# A nanobody interface on a Streptomyces peptidoglycan binding-like domain

The surface covered by the nanobody is made of helices and neighbouring loops, with aromatic and polar side chains lying close together. It belongs to a peptidoglycan binding-like domain-containing protein from Streptomyces.

Target sequence: MNLLPARAAASAALTVSLLLGSAAAASAASAPAEPDLTGLSCGYDNRTPPPPVTLGAKGRTVMEARCLLTFWTGLQATEEEPRDVFGPDAESATRFFQEKRGLPGTGVVDAATWTELRHS

Starting nanobody: QVQLVESGGGVVQPGRSLRLSCAASGFTSSIALMGWYRQAPGKQRELVASISYRMGGTNYADSVKGRFTISRDNSKNTMYLQMNSLKPEDTAVYYCATNTFNLLAGTDYFHWGQGTQVTVSS

Structure prediction before any mutation:
């Protein structure tokens, strides 16, 4: 991870709403209407938890993971690995975070890793 | 809003050591990463070493691995760069830097100290 002297411009991929109404879909009349956002959030993907993120992933879920990893580990975006790409730098930061939190060091942002990323 | 003050630079002979300090003040709760950069005359500023503010992970430029050690005082907002086995090529102005990060906006800002001169010459 490197500190950059200038701020990287976000080359935001803007896609989309994958607001699956899955939690709200016909599920139960008593189901909560809103996701339960406990702890830290960057607002790119508010699901609890978002889908797993692994090497090669792209998009808004990656932006959420990288934002939280920046907060915890200081992960930096680069031209080669921008904010919406889960590349080798993000994978290494994930392994480091997992090891510090006593999780398996897989480099995959799985449900347990999401929980820890959002827990202050 | 974060302010950084470097100290510890000087003139030393090759093979000797120096220890740089960087004191951070202001709104330090937003700091994500701290580090040292250096700039020799006519060259671009380059990363020397960085340390994750919350978790302590370190990163080093290849040219300084094994000779320089970045560390942080847990009780203070102070970062150190221990520079051993100094070479003339290490001559530069050394800058403390930090990346502060706004979770809600997903944006970061770099803050720079004033710099401290390190000169390694016979």
């Amino acid at each position: 991870m490197n500190l950059l002297p200038a701020r990287a411009a976000a080359s935001a991929a803007l896609t989309v709403s994958l607001l699956l109404g899955s939690a709200a879909a016909a599920s139960a009349a008593s189901a909560p209407a809103e996701p339960d956002l406990t702890g830290l959030s960057c607002g790119y993907d508010n699901r609890t938890p978002p889908p797993p993120v692994t090497l090669g992933a792209k998009g808004r879920t990656v932006m959420e993971a990288r934002c939280l990893l920046t907060f915890w580990t200081g992960l930096q975006a680069t031209e080669e690995e921008p904010r919406d790409v889960f590349g080798p730098d993000a994978e290494s930061a994930t392994r480091f975070f997992q090891e510090k939190r006593g999780l398996p060091g897989t480099g995959v942002v799985d449900a347990a890793t999401w929980t820890e990323l959002r827990h202050s | 809003q974060v302010q950084l003050v470097e100290s510890g630079g000087g003139v030393v002979q090759p093979g000797r050591s120096l220890r740089l300090s960087c004191a951070a003040s202001g709104f330090t709760s937003s700091i994500a990463l701290m580090g040292w950069y250096r700039q020799a005359p006519g060259k671009q500023r380059e990363l020397v070493a960085s340390i994750s503010y919350r978790m302590g992970g370190t990163n080093y430029a290849d040219s300084v691995k094994g000779r320089f050690t970045i560390s942080r005082d847990n009780s203070k907002n102070t970062m150190y760069l221990q520079m051993n086995s100094l070479k003339p090529e290490d001559t530069a102005v050394y800058y403390c830097a930090t990346n502060t990060f706004n979770l809600l906006a997903g944006t970061d800002y770099f803050h720079w100290g004033q710099g401290t001169q390190v000169t390694v010459s016979s």

All structures, and all gains and losses in binding, are computed rather than measured. Each step mutates the working design, the best variant up to that point. Numbering is sequential along each chain and follows no antibody scheme.

## Aromatic residues of CDR3

The first step, F101T, replaces a CDR3 ring that rests against the target's helical residues C67 and T70. Predicted affinity falls sharply, and the variant cannot be placed reliably on the target. A plausible reading is that threonine's hydroxyl is poorly suited to a contact previously made by a nonpolar side chain.

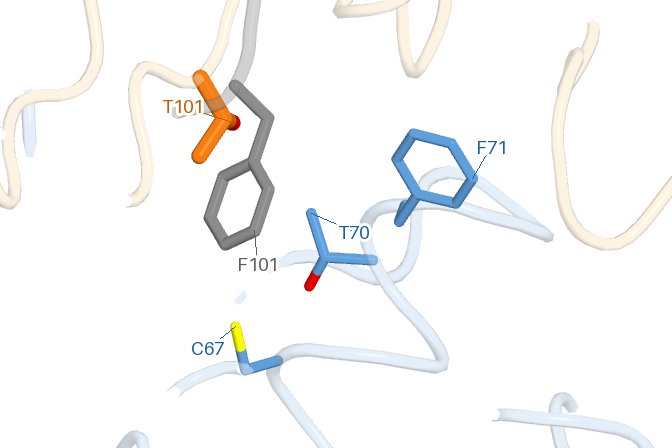
F101T overlaid on the earlier pose, with the old side chain in gray, the new one in orange and target residues C67, T70 and F71 in blue. These views use one predicted model apiece and draw its polar contacts as dashes; a bond that most other predictions lack is treated as absent in the text.

Y109E puts an acid in place of a CDR3 tyrosine that has no consistent contact with the target. The predicted effect is strongly negative, and the binding mode becomes uncertain. Direct contacts do not explain this, although the tyrosine may support the shape of the loop.

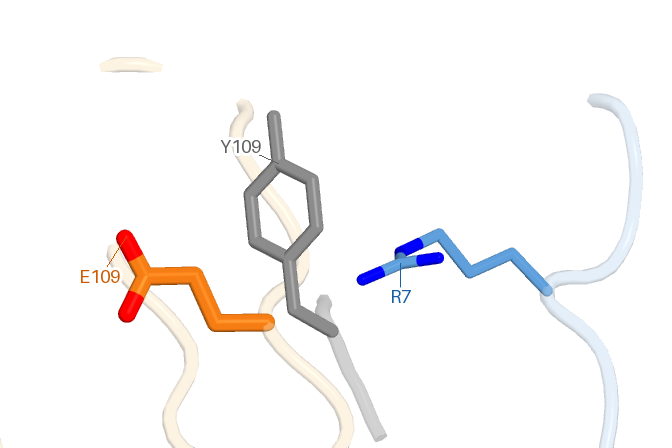
Y109E overlaid on the earlier pose, with target R7.

## Hydrogen bonds and a salt bridge

S50F and S52T enter together in CDR2. S50 has no regular partner, whereas S52 lies against target T73 and hydrogen-bonds to the backbone of W72 and T73. The pair is predicted to destabilize the complex greatly, leaving no dependable pose. Added bulk at either position could obstruct the close approach to the target backbone, but the two effects cannot be separated.

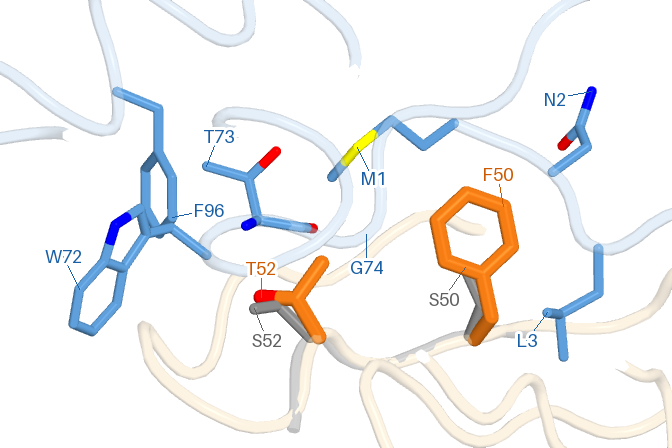
S50F and S52T overlaid on the earlier pose, with target residues including W72, T73 and G74.

Further along CDR2, N59M removes an amide that hydrogen-bonds to target N2. Predicted binding is much weaker, and the nanobody's placement is unresolved. Methionine cannot reproduce that bond, which may account for the loss.

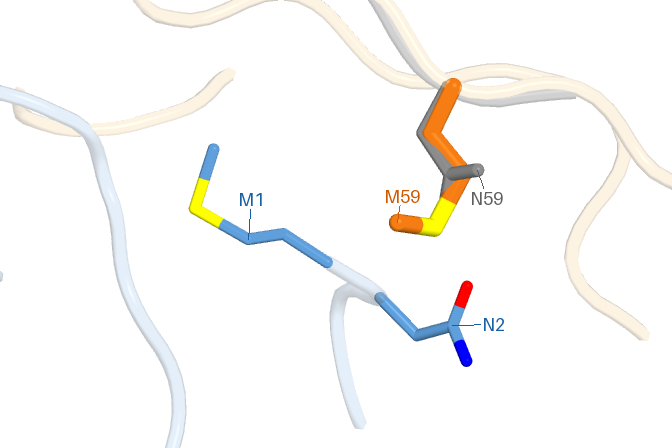
N59M overlaid on the earlier pose, with target M1 and N2.

D108Y exchanges the CDR3 aspartate that forms a salt bridge with target R83 for a tyrosine. This variant is expected to be a weaker binder. It has no reliable modelled pose, but loss of the charge pair is a reasonable explanation.

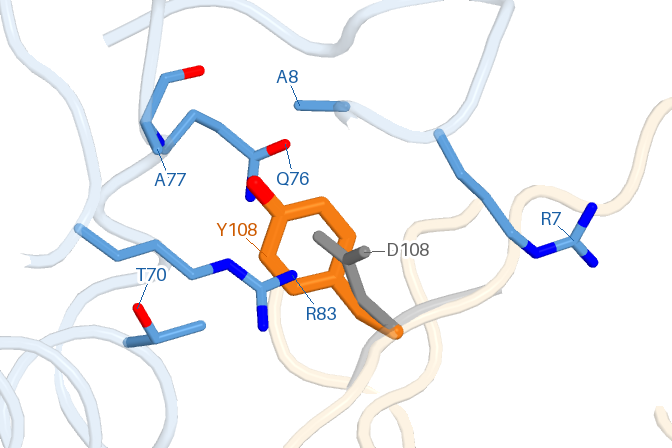
D108Y overlaid on the earlier pose, with target residues including R7, Q76 and R83.

The mutation N99I alters a CDR3 asparagine that hydrogen-bonds to Q76 in a target loop. Predicted affinity drops steeply, and no clear binding mode emerges. Isoleucine probably leaves the glutamine's amide without a polar partner.

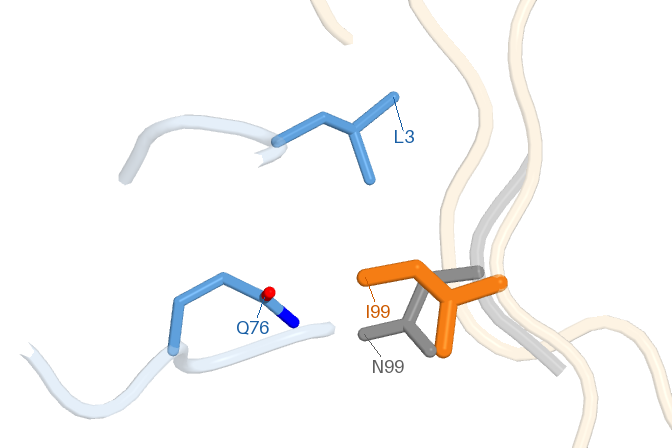
N99I overlaid on the earlier pose, with target L3 and Q76.

## The helical surface

M55N is combined with A97L. In CDR2, M55 nestles among target W72, F96, F97, K100 and R101, while A97, at the base of CDR3, makes no persistent contact. The predicted effect is large and negative, with the pose left in doubt. A short polar amide seems a poor substitute for methionine among aromatic rings, though the larger leucine may also contribute.

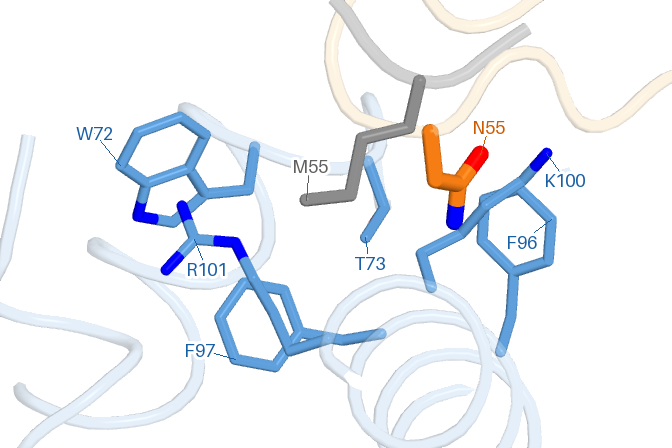
M55N overlaid on the earlier pose, with target residues including W72, F96 and F97.

G57V adds a branched side chain where CDR2 only grazes target F96. Predicted binding is far weaker, and the complex has no well-defined arrangement. Valine may crowd the site or disfavor a backbone shape available to glycine. The starting nanobody is still the working design.

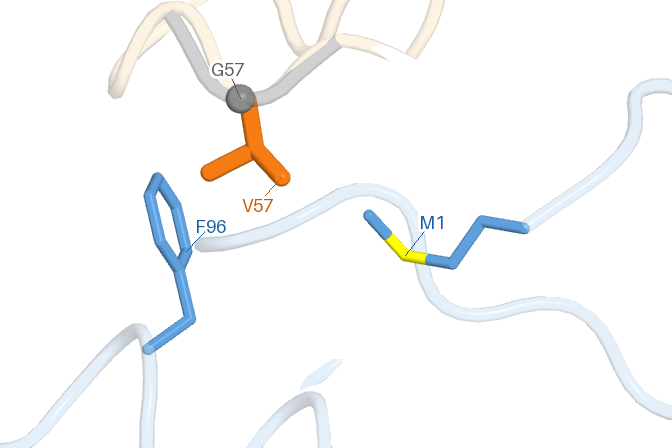
G57V overlaid on the earlier pose, with target M1 and F96.

L103I moves the branch point of a CDR3 side chain that leans on target F71. Predicted affinity rises, and the mutation is carried forward. I103 retains F71 and also reaches target L40 and C42, suggesting a better fit between helix and loop. The pose shifts, giving up the backbone hydrogen bond from binder G106 to target R83 and the contact of binder F110 with target A6.

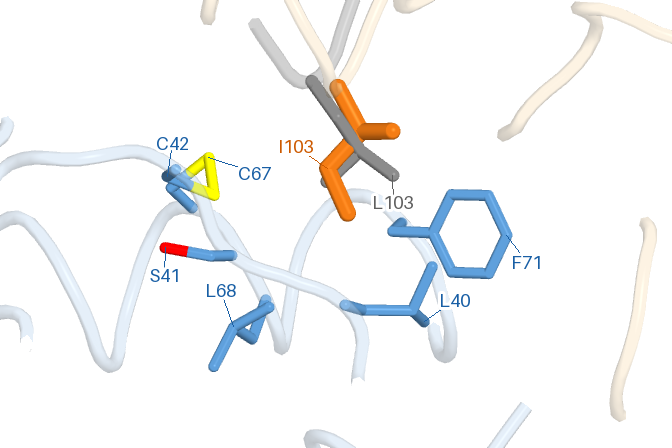
L103I, with target residues including L40, C42 and F71.

On this new background, M55A shortens the methionine that contacts target W72, F96, F97, K100 and R101. The mutation is predicted to destabilize the complex severely and is not kept. Although no trustworthy pose results, this single change isolates position 55 and suggests that a long nonpolar side chain is needed to fill the aromatic patch.

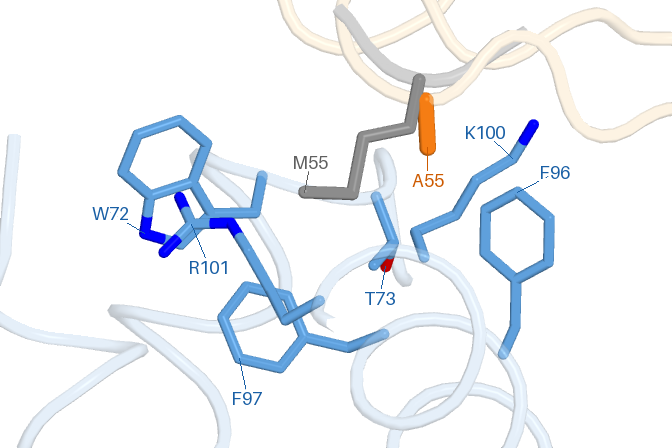
M55A overlaid on the earlier pose, with target residues including W72, F96, F97 and K100.

F101V revisits the CDR3 phenylalanine, which now touches target C67, T70 and F71. Predicted binding is much stronger, and V101 joins the working design. Valine keeps T70 and F71 as the pose shifts, bringing binder A32 against target F71 and letting the backbone of binder G106 hydrogen-bond to target Y44. A compact nonpolar residue may allow the loops to settle more closely. Threonine is similar in size, so its opposite outcome points to polarity, with the caveat that it was tested before L103I.

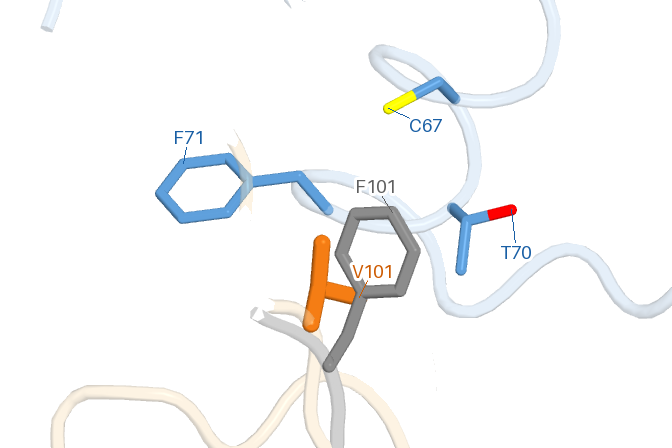
F101V, with target C67, T70 and F71.

## The target's loops and N-terminus

L104A and F110D change two CDR3 residues with only glancing contacts, L104 with target S41 and C42, and F110 with target Q76. The predicted effect is positive, and both are retained. A104 remains at the edge of the same site, while D110 meets target L3 in a shifted pose, and binder A32 moves from target F71 to T70. Shedding underused hydrophobic bulk may ease the fit, but neither mutation can be credited alone.

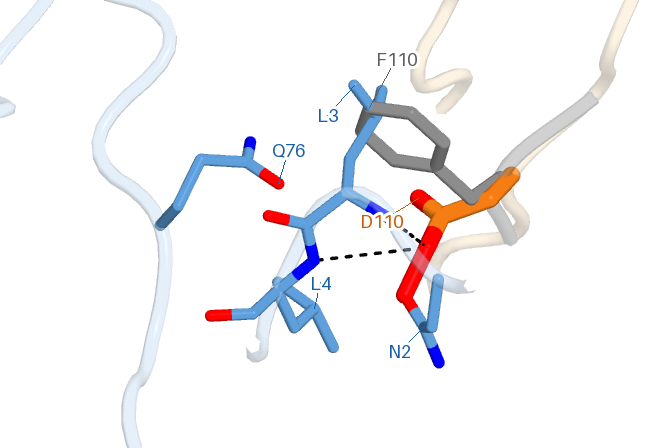
F110D, with the previous binder overlaid on the new pose beside target N2, L3, L4 and Q76.

In CDR1, L33W enlarges a leucine that sits against target G74 and Q76. Predicted affinity falls, so leucine stays. Tryptophan touches the same residues, but the pose moves: binder N99 loses its hydrogen bond to Q76, and framework Y37 loses both its packing against target L3 and its hydrogen bond to that residue's backbone. The large ring appears to disturb neighbouring contacts without adding its own.

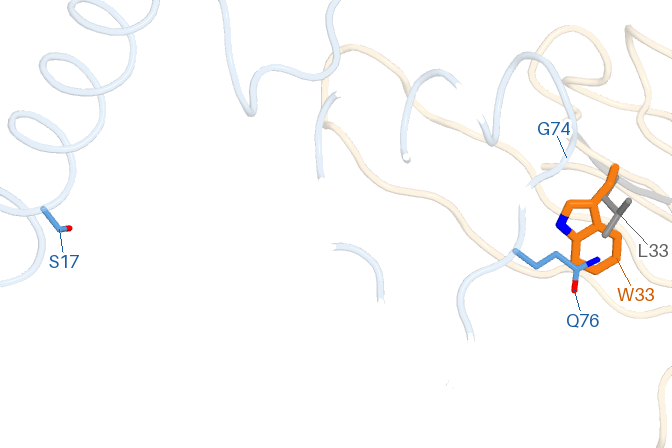
L33W, with target S17, G74 and Q76.

L33D and G57Y together replace the leucine beside target G74 and Q76 and the glycine that brushes target F96. The variant is expected to be a far weaker binder and is set aside. D33 keeps G74 and hydrogen-bonds to Q76, and Y57 lies against F96. However, the shifted pose breaks the bonds from binder Y37 and S52 to the backbone of target L3 and T73, respectively, and binder I103 trades target C42 for L40. The new contacts apparently fail to offset these losses, for which either mutation could be responsible.

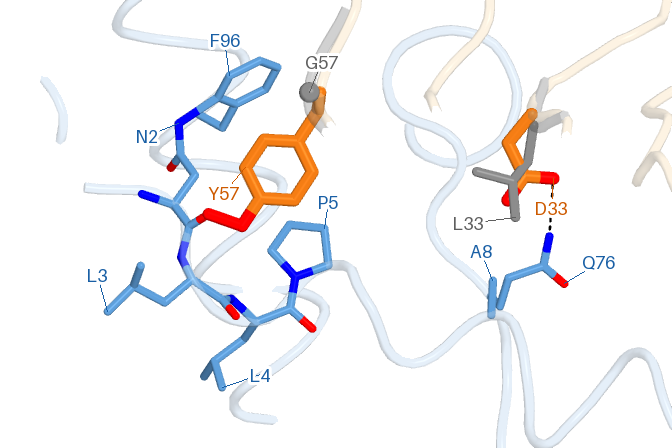
L33D and G57Y, with the previous binder overlaid on the new pose and target residues including L3, Q76 and F96.

L33S is paired with N59I. L33 still contacts target G74 and Q76, whereas N59 no longer has a stable partner. Predicted binding weakens greatly, and neither mutation is kept. With the pose uncertain, lost packing at position 33 is a plausible cause, but a penalty from a nonpolar residue at 59 would also agree with N59M.

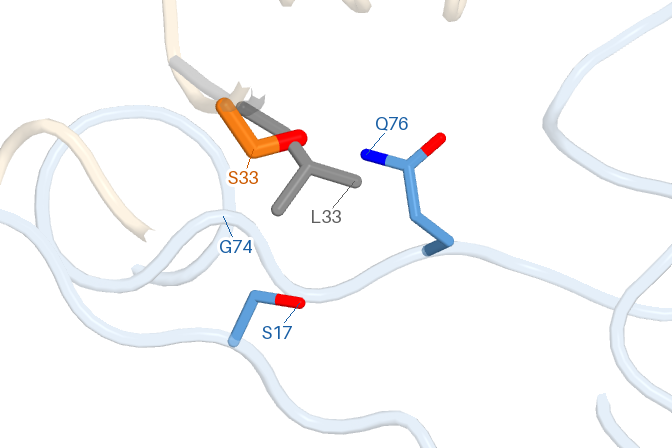
L33S overlaid on the earlier pose, with target S17, G74 and Q76.

## The interface as a whole

The best design carries F101V, L103I, L104A and F110D. Its predicted binding is much stronger than that of the start, and its interface is modelled with confidence.

Final nanobody: QVQLVESGGGVVQPGRSLRLSCAASGFTSSIALMGWYRQAPGKQRELVASISYRMGGTNYADSVKGRFTISRDNSKNTMYLQMNSLKPEDTAVYYCATNTVNIAAGTDYDHWGQGTQVTVSS

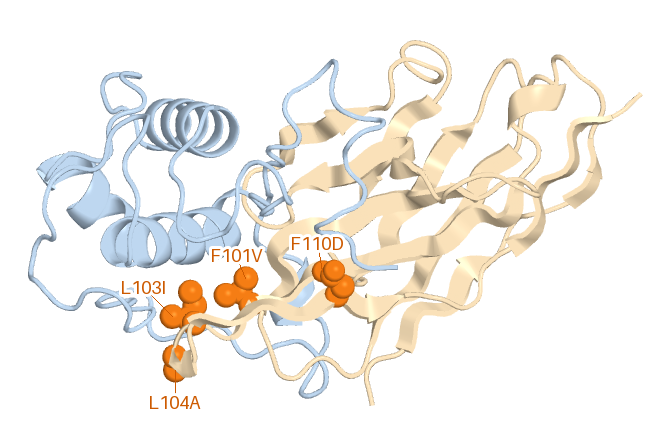
The final complex, with the target in pale blue, the binder in pale orange and side chains that differ from the start as orange spheres.

The predictions favor nonpolar side chains of well-matched size on the target's helices: a long methionine at binder position 55 against W72, F96, F97 and K100, a compact valine at 101 against T70, and isoleucine at 103 between F71 and the loop residue C42. Leucine is preferred at 33, beside target G74 and Q76. Binder Y37, A97, D110 and W112 surround target L3, and the smaller residues at 104 and 110 are favored as a pair.

Hydrogen bonds complete the modelled interface. Binder Y37, S52 and R54 engage the target backbone at L3, T73 and F71, respectively, while the amide of N99 pairs with target Q76 and the backbone of G106 with target Y44.

The predictions argue against shortening M55, placing threonine at 101, making 99 or 59 nonpolar, or adding bulk at 33 or 57. They also favor keeping binder D108 and Y109, although neither has a steady target contact in the final complex.